Redesigning a minibinder against a Sphingobium polyketide cyclase, edit by edit

The target is a polyketide cyclase from Sphingobium; the stretch used here may be one domain of it. The binder is an 80-residue minibinder.

Target sequence: MMLPARSFSVSIAMEAKALYDLIWQPEFFPKWALGLAESDLRMEDGRWQADGPEGPIHIRFTPYNDFGVMDHFVDTGEGPEIHVPLRVVENGAGAEVIITLFRQPDMDEERFAGDIKLVNRDLKALKKLVEG
Starting binder sequence: SDKDLSQEELNKRFVKAGLELMALAKKGIEKGIPAEEIREAGEELIEEEFSIPKVRRGLKAILNRFIERQKEIEAAKRAQ

Predicted complex (target, then binder):
């Protein structure tokens, strides 16, 4: 079954490979991505963990790669992992940072709209952070 | 010190430092300075500015990967 999906992007005036090298790492990851990072992302029991609204969640990240992929997968303890695609791709001399949100089956419109707002806020903050 | 910064301020310092390390590595490789000397200089700057272990590790990883990338770019230029 396909889920409803929305994709968002921001253009950043920095060469894409350099931007990826700057932002891909889990230890740096969280404040500009998703709004879940009111607590620190931490390594516990061999897994990345954060505090979610309904208790601890676990986060798995794609490894470093040459394709601009820096996805994460959220395990809330209920159901399959939630995939959050995130890409840094070339846009001429600059970069495009692209993120996709899949509306989960139990998510109402208000929650999904809230996630969209947080993603757009975080993309803008990333642009400002990097471009200075 | 970095341990007293808000997360937002720490992120700004992290990005600024990452950009400065990339510039250091690019300039050094273009001038033919050995990569190990560039790495040592960059690691010294990281340790002088930051004390938080995860921040130090993140910046060292940026430096190391960027050095390797710049070596590849310079080697490709010389092969042309």
């Amino acid at each position: 079954m396909m889920l409803p999906a929305r994709s968002f992007s921001v253009s950043i005036a920095m060469e894409a490979k350099a931007l990826y090298d700057l932002i891909w790492q889990p230890e740096f990851f969280p404040k500009w991505a998703l709004g879940l990072a009111e607590s620190d992302l931490r390594m516990e029991d061999g897994r990345w963990q954060a505090d979610g609204p309904e208790g601890p969640i676990h986060i798995r990240f794609t490894p470093y790669n040459d394709f601009g992929v820096m996805d994460h997968f959220v395990d809330t303890g209920e159901g399959p992992e939630i995939h959050v695609p995130l890409r840094v791709v070339e846009n001429g001399a600059g970069a495009e940072v692209i993120i996709t949100l899949f509306r989960q089956p139990d998510m109402d419109e208000e929650r999904f709209a809230g996630d969209i707002k947080l993603v757009n806020r975080d993309l803008k903050a990333l642009k400002k952070l990097v471009e200075g | 010190s970095d341990k007293d910064l808000s997360q937002e301020e720490l992120n700004k310092r992290f990005v600024k430092a990452g950009l400065e390390l990339m510039a250091l590595a690019k300039k050094g490789i273009e001038k033919g300075i050995p990569a190990e000397e560039i790495r040592e200089a960059g690691e010294e700057l990281i340790e002088e500015e930051f004390s938080i272990p995860k921040v130090r590790r993140g910046l060292k990883a940026i430096l190391n990967r960027f050095i390797e990338r710049q070596k590849e770019i310079e080697a490709a230029k010389r092969a042309q």

Every structure and every effect on binding described here is computed by a model that predicts the complex and judges its interface; none is measured.

The site on the target mixes three kinds of surface. There is a greasy part, with Ala18, Leu22, Phe28 and Leu129. There is an aromatic corner, with Trp24 and Tyr64. Around them sit charged residues: Asp21, Glu27, Lys31 and Lys128. The starting binder meets this site with its helices 1 and 3. From helix 1, Phe14 and Val15 lie against the target's Phe28, and Met22 reaches Ala18 and Leu22. From helix 3, Arg65 covers Trp24 and Tyr64, and Arg69 rests on Lys17, a residue of like charge.

Each mutant below is made from the running best, which at first is the starting binder. Try to answer each question before reading on.

1. Can you tell me whether the p.Phe14Ser mutant is better, worse or the same as the running best for binding the target? About the same, by prediction, so the starting binder stays the running best. Phe14, in helix 1, lies against the target's Phe28. Ser14 is small and polar, loses that contact and only grazes Lys31. Elsewhere, the binder's Arg69 gains a salt bridge with the target's Asp66, which may offset the lost greasy contact.

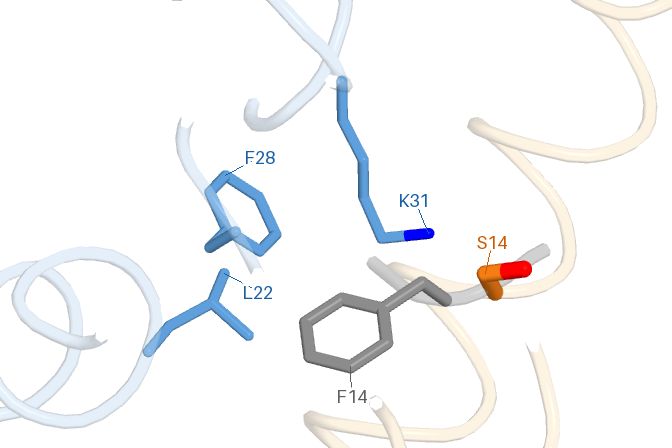
Close-up of p.Phe14Ser, with the old side chain in gray, the new one in orange and the target's Leu22, Phe28 and Lys31 in blue. Only one of the repeated predictions is pictured each time, with dashes for its possible hydrogen bonds; the text follows the consensus of the predictions, so the two can differ.

2. What consequence do p.Ile29Leu, p.Glu37Lys and p.Gly58Leu, made together, have for binding to the target? Little or none; predicted binding is about unchanged, and the starting binder is kept. Residues 29 and 37, in helices 1 and 2, have no steady contact with the target before or after. In helix 3, Gly58 gives up a hydrogen bond from its backbone to the target's Gln25, while Leu58 lies against Glu27. A greasy side chain gains little from a charged neighbor, which may be why the new contact brings no net benefit.

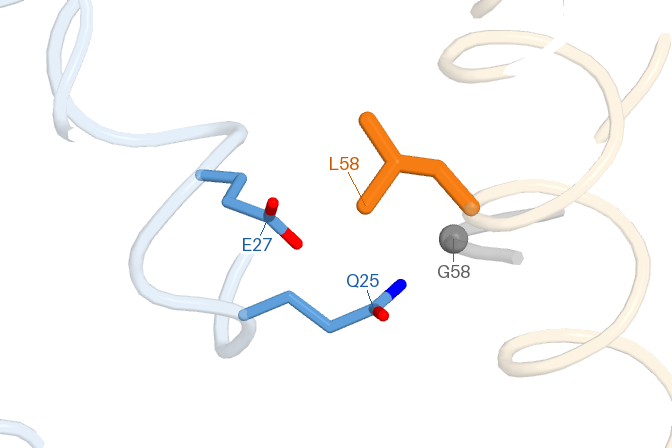
Close-up of p.Gly58Leu with the target's Gln25 and Glu27.

3. Which tag fits the mutant carrying p.Met22Ile and p.Arg69Gln: better, worse or tie? Better, by prediction, and it becomes the running best. The binder settles into a shifted pose. In helix 1, Met22 touches Ala18 and Leu22, whereas Ile22 touches Asp21 and Leu22. In helix 3, Arg69 leaves Lys17, and Gln69 lies against Trp24 and Tyr64. The binder's Lys26 also gains a salt bridge with Asp21. Moving a positive charge away from Lys17 probably helps, but the two edits come together and neither can claim the gain.

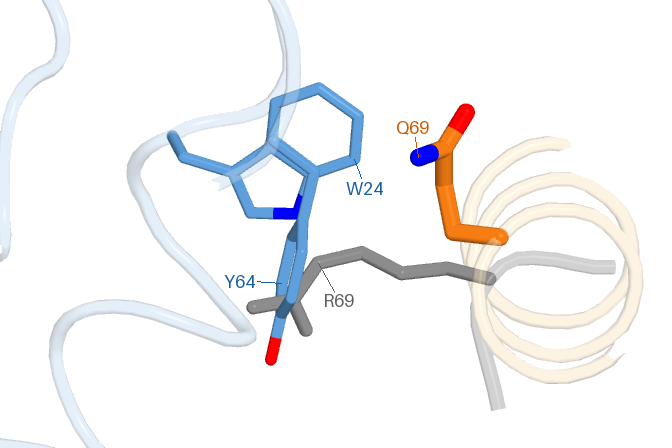
Close-up of p.Arg69Gln, the old binder laid onto the new pose, with the target's Trp24 and Tyr64.

4. Is the mutant carrying p.Lys26Arg and p.Arg65Ser likely to gain or lose affinity for the target? Likely to lose a great deal: it is predicted to be far worse, and the running best stands. Lys26 has a salt bridge with Asp21; Arg26 finds no steady contact. Arg65 covers Trp24, Gln25 and Pro26 and has a salt bridge with Glu27; Ser65 only touches Tyr64. The pose shifts, and Ile22 loses Leu22. Two charge pairings vanish at once, a likely cause, though the edits cannot be separated.

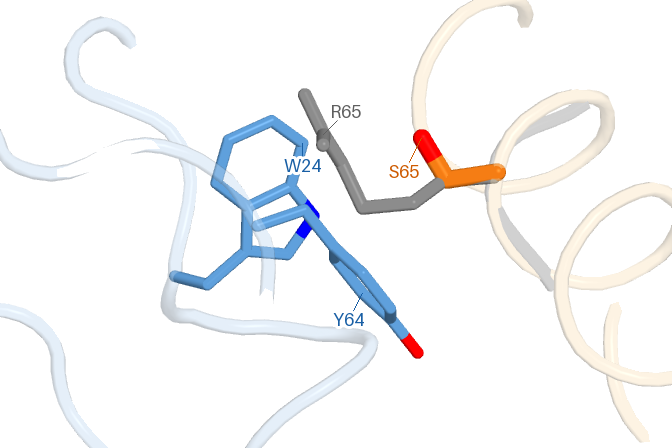
Close-up of p.Arg65Ser, the old binder laid onto the new pose, with the target's Trp24 and Tyr64.

5. Is the mutant carrying p.Ile22Leu and p.Arg65Ser better, worse or the same as the running best for binding the target? Worse, the model predicts, so it is set aside. Leu22 keeps Asp21 but loses the target's Leu22. Ser65 keeps only Trp24 of Arg65's contacts, and the salt bridge with Glu27 is gone. The pose shifts again, and the binder's Ile73 leaves Tyr64. Serine is too short and uncharged to replace arginine here, which probably contributes, but p.Ile22Leu may share the blame.

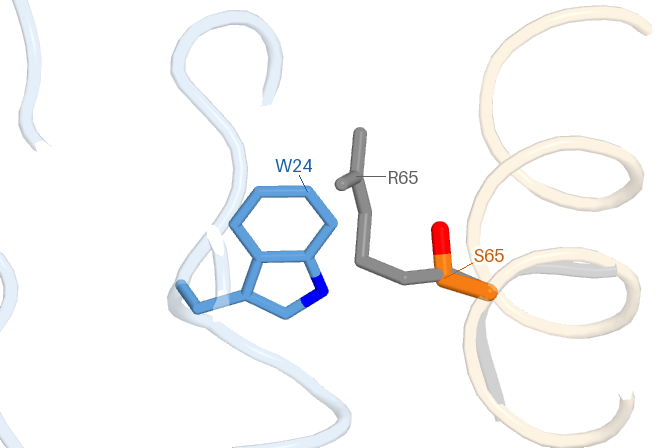
Close-up of p.Arg65Ser alongside p.Ile22Leu, the old binder laid onto the new pose, with the target's Trp24.

6. What consequence does p.Gly58Glu have for the binding of the binder to the target? Binding is predicted to become stronger, and this mutant is the new running best. In the pose held since the shift, Gly58 has no steady contact with the target. Glu58 forms a salt bridge with the target's Lys31. As this is the only edit, the gain belongs to it, and the pairing of opposite charges is the likely reason.

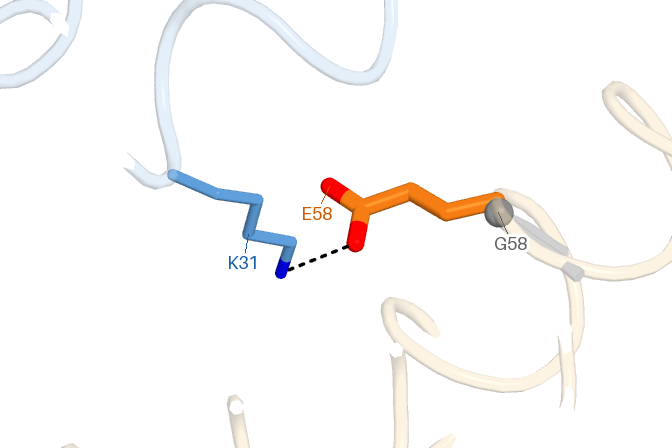
Close-up of p.Gly58Glu with the target's Lys31.

7. Which tag fits the mutant carrying p.Val55Thr and p.Gln69Arg: better, worse or tie? Worse, by prediction; the running best is unchanged. Residue 55, in helix 3, has no steady contact either way. Gln69 touches Tyr64, and Arg69 touches both Trp24 and Tyr64. The binder's Lys54 gains a salt bridge with Asp40 but also comes close to Lys31, a like charge. That crowding of positive charge may cost something, yet this pair of edits cannot show which one matters.

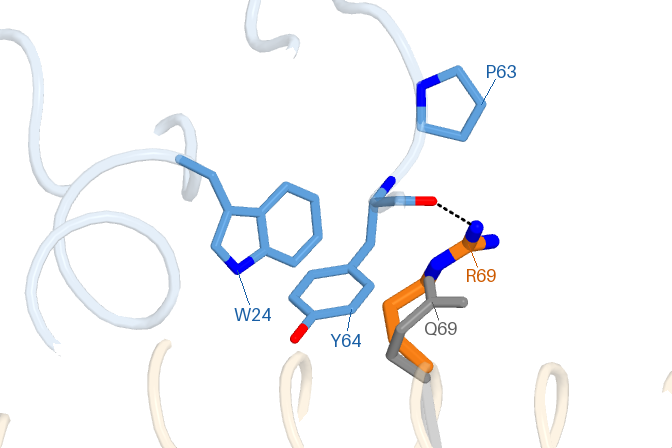
Close-up of p.Gln69Arg alongside p.Val55Thr, with the target's Trp24, Pro63 and Tyr64.

8. Is the p.Gln69Arg mutant, with no other edit, likely to gain or lose affinity for the target? Likely to lose affinity, so glutamine stays in the running best. Arg69 touches Trp24, Pro63 and Tyr64, more of the target than Gln69 does, so the contacts alone do not explain the loss. One possible reason is that a full charge is costly to hold against a largely greasy, aromatic surface, where neutral glutamine is cheaper.

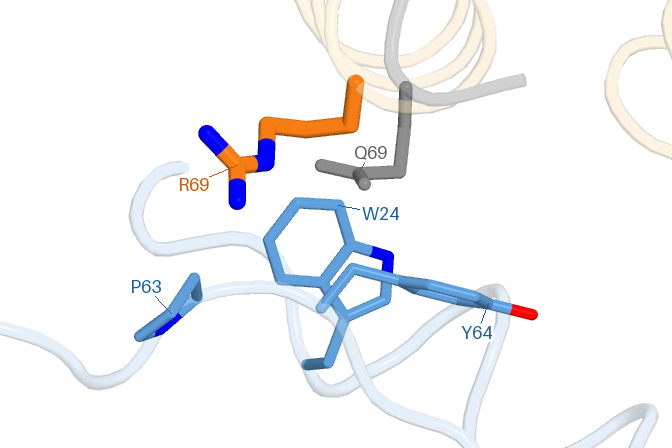
Close-up of p.Gln69Arg as a single edit, with the target's Trp24, Pro63 and Tyr64.

9. Is the mutant carrying p.Asn11Leu, p.Leu19Ala and p.Glu58Lys better, worse or the same as the running best for binding the target? Far worse, by prediction, and it goes no further. Leu11 sits more firmly on Lys31 and Leu129 than Asn11 does. Ala19 keeps Leu22 but loses Met14. Lys58 swaps the salt bridge with Lys31 for one with Asp40, and now sits near Lys31 with the same charge. That repulsion is a plausible part of the loss, but three edits are mixed here.

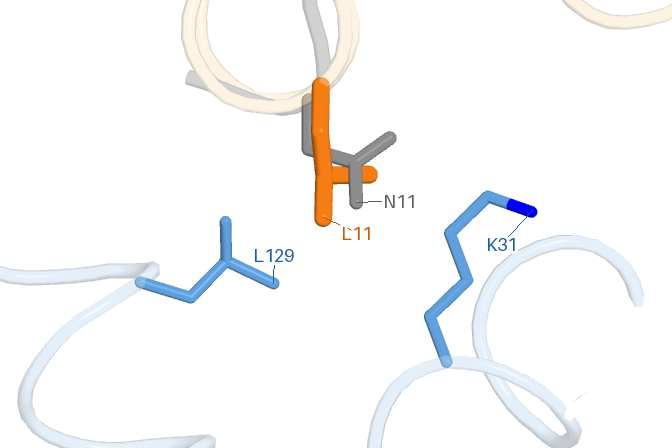
Close-up of p.Asn11Leu with the target's Lys31 and Leu129.

10. What consequence do p.Gln7Glu, p.Val15Ala and p.Ile52Leu, made together, have for binding to the target? Binding is predicted to become stronger, and this mutant becomes the running best. Residues 7 and 52 have no steady contact before or after. Ala15, though smaller than Val15, still meets Phe28 and Leu129. Nearby, the side chain of Asn11 now hydrogen-bonds to the backbone of Lys31, and Lys54 gains a salt bridge with Asp40. The smaller Ala15 may let helix 1 sit closer, but the credit stays shared for now.

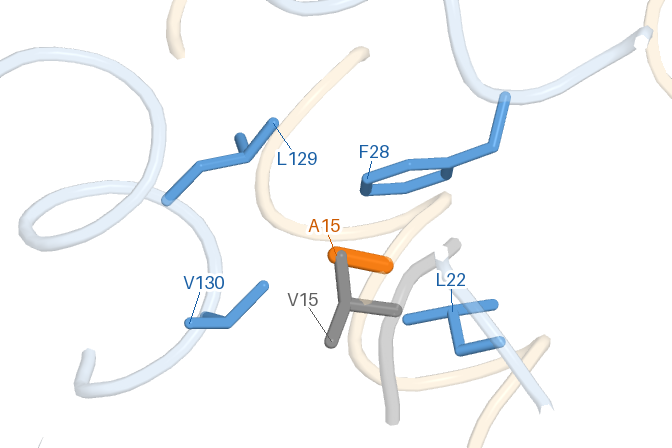
Close-up of p.Val15Ala with the target's Leu22, Phe28, Leu129 and Val130.

11. Which tag fits the p.Arg65Lys mutant: better, worse or tie? Worse, by prediction, so arginine stays. Lys65 keeps Trp24, Gln25 and the salt bridge with Glu27, but loses Pro26 and the hydrogen bond to Gln25. Lys54 also loses its salt bridge with Asp40. Lysine carries the same charge as arginine but has fewer groups for hydrogen bonding, which probably explains part of the drop.

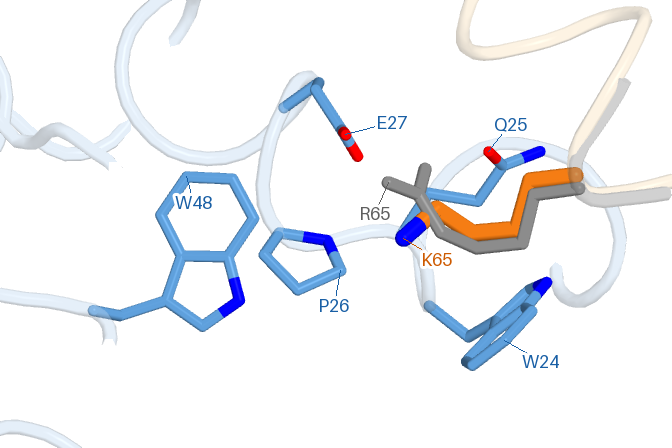
Close-up of p.Arg65Lys with the target's Trp24, Gln25, Pro26, Glu27 and Trp48.

12. Is the p.Ile22Val mutant likely to gain or lose affinity for the target? Likely neither; predicted affinity roughly holds, and the running best is kept. Val22 still touches Asp21 but loses Leu22, and Asn11 loses its hydrogen bond to the backbone of Lys31. Valine is only slightly smaller than isoleucine and just as greasy, which may be why so little changes.

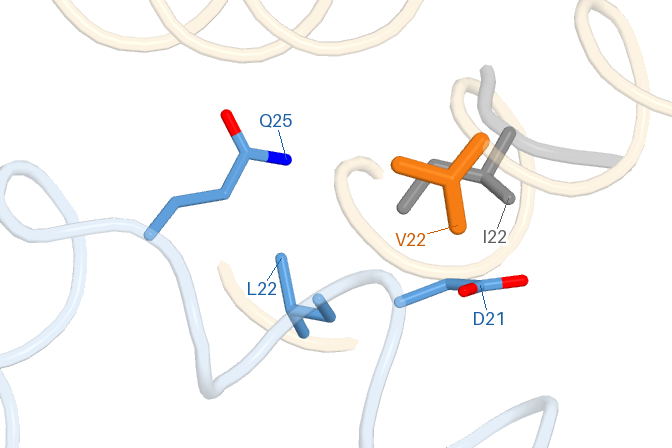
Close-up of p.Ile22Val with the target's Asp21, Leu22 and Gln25.

13. Is the p.Phe66Ile mutant better, worse or the same as the running best for binding the target? About the same, by prediction, so phenylalanine remains. Phe66, in helix 3, lies against Asp21, while Ile66 just grazes Gln25. Ala61 also loses Glu27, and Ile73 loses Tyr64. A ring beside a charged aspartate is probably a weak contact, so losing it may cost little.

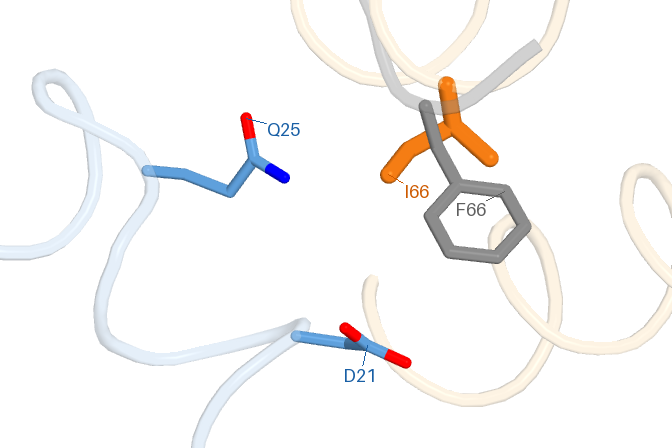
Close-up of p.Phe66Ile with the target's Asp21 and Gln25.

14. What consequence does p.Glu8Thr have for the binding of the binder to the target? Little or none; predicted binding is about unchanged, and the running best stays. Glu8, near the start of helix 1, has a salt bridge with Lys128. Thr8 has no charge and makes only slight contact with Leu129. The lost pairing seems to be worth little, perhaps because water screens charges at an exposed edge.

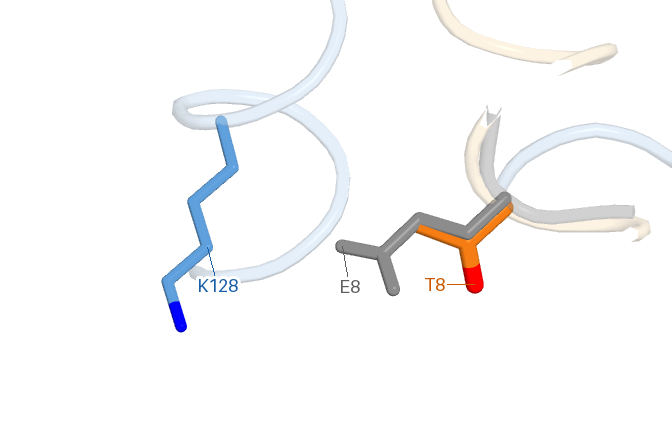
Close-up of p.Glu8Thr with the target's Lys128.

15. Which tag fits the p.Ala15Val mutant: better, worse or tie? Worse, by prediction, and alanine is kept. Val15 touches Leu129 and Val130 but loses Phe28. Asn11 loses its contacts with Lys31, including the hydrogen bond, and Lys54 loses Asp40. The extra bulk of valine probably disturbs the fit around it. As a single edit, this suggests that alanine at 15 contributes to the running best.

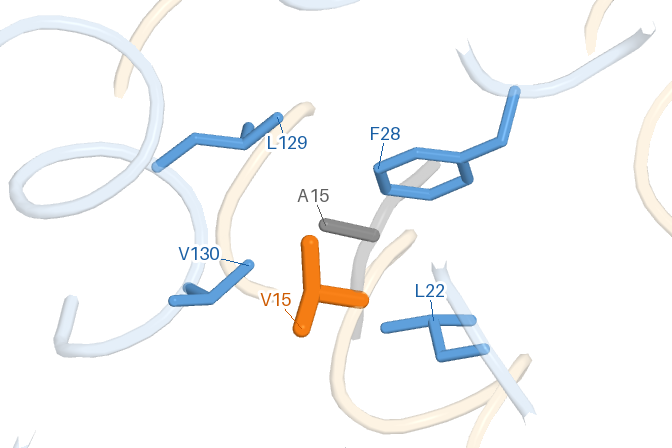
Close-up of p.Ala15Val with the target's Leu22, Phe28, Leu129 and Val130.

16. Is the mutant carrying p.Lys12Asp and p.Lys54Arg likely to gain or lose affinity for the target? Likely to lose a great deal: it is predicted to be far worse, and the running best stands. Before the edits, Lys12 lies along Leu129 and Lys54 has a salt bridge with Asp40. Afterwards the model cannot place the binder with confidence, so there are no new contacts to interpret. Lys12Asp reverses a charge while Lys54Arg keeps one, which makes the first the likelier culprit, but nothing here separates them.

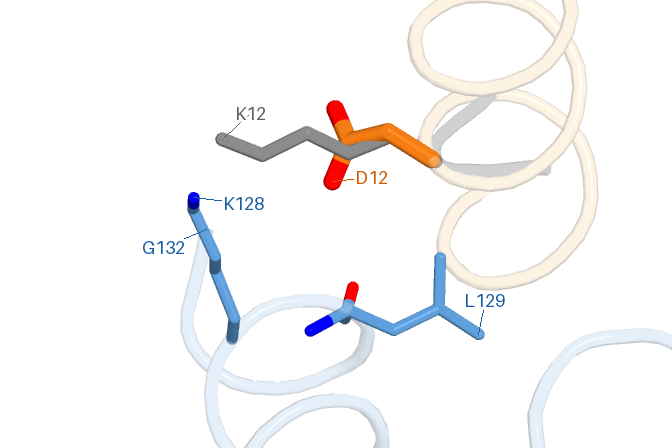
Close-up of p.Lys12Asp, the mutant laid onto the earlier design's pose, with the target's Lys128, Leu129 and Gly132.

17. Is the mutant carrying p.Glu8Ala and p.Ile62Arg better, worse or the same as the running best for binding the target? Far worse, by prediction, and it is dropped. Glu8 has its salt bridge with Lys128, and Ile62, in helix 3, lies against Gln25 and Glu27. Again the model settles on no trustworthy placement, so the contacts cannot explain the result. Since p.Glu8Thr costs little, the large, charged Arg62 is the likelier problem, though it is never tried alone.

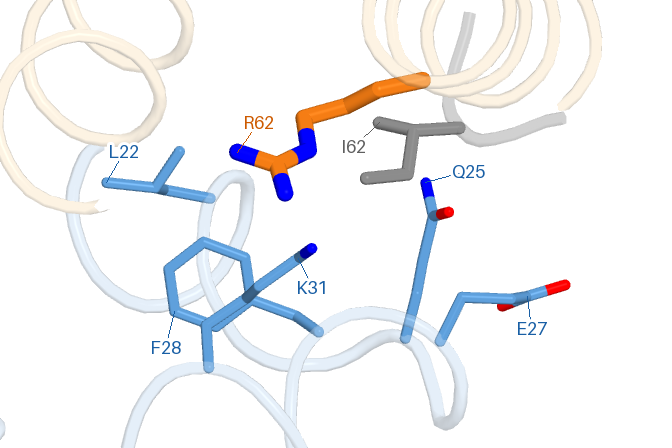
Close-up of p.Ile62Arg with the target's Leu22, Gln25, Glu27, Phe28 and Lys31.

The overall best is therefore the mutant from paragraph 10. It carries p.Gln7Glu, p.Val15Ala, p.Met22Ile, p.Ile52Leu, p.Gly58Glu and p.Arg69Gln, and it is predicted to bind far better than the starting binder.

Final binder sequence: SDKDLSEEELNKRFAKAGLELIALAKKGIEKGIPAEEIREAGEELIEEEFSLPKVRRELKAILNRFIEQQKEIEAAKRAQ

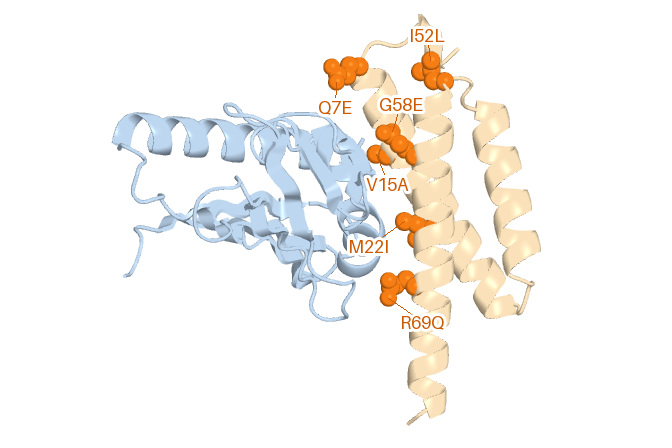
The whole final complex, with the target in pale blue, the binder in pale orange and the side chains that differ from the start as orange spheres.

What does this target want from a binder? In helix 1, the predictions favor a small, greasy residue at 15, where alanine beats valine against Phe28 and Leu129. Position 22 wants a greasy side chain beside Asp21 and Leu22; isoleucine and valine do about equally well, and leucine is tested only alongside a harmful-looking change at 65.

In helix 3, they favor arginine at 65, which reaches Trp24, Pro26, Gln25 and Glu27 together. Lysine alone is worse, and serine appears only in losing pairs. Glutamate at 58 suits Lys31, while lysine there appears only in a losing trio. Neutral glutamine at 69 suits the aromatic corner better than arginine.

Some contacts look more important than they prove: single changes at Glu8 and Phe66 cost little, as does p.Phe14Ser in the starting binder. Lys12, Lys26, Lys54 and Ile62 are best left alone for now, since changes there come only in losing combinations. Above all, avoid placing positive charge near Lys31, and do not judge an edit by how many contacts it adds.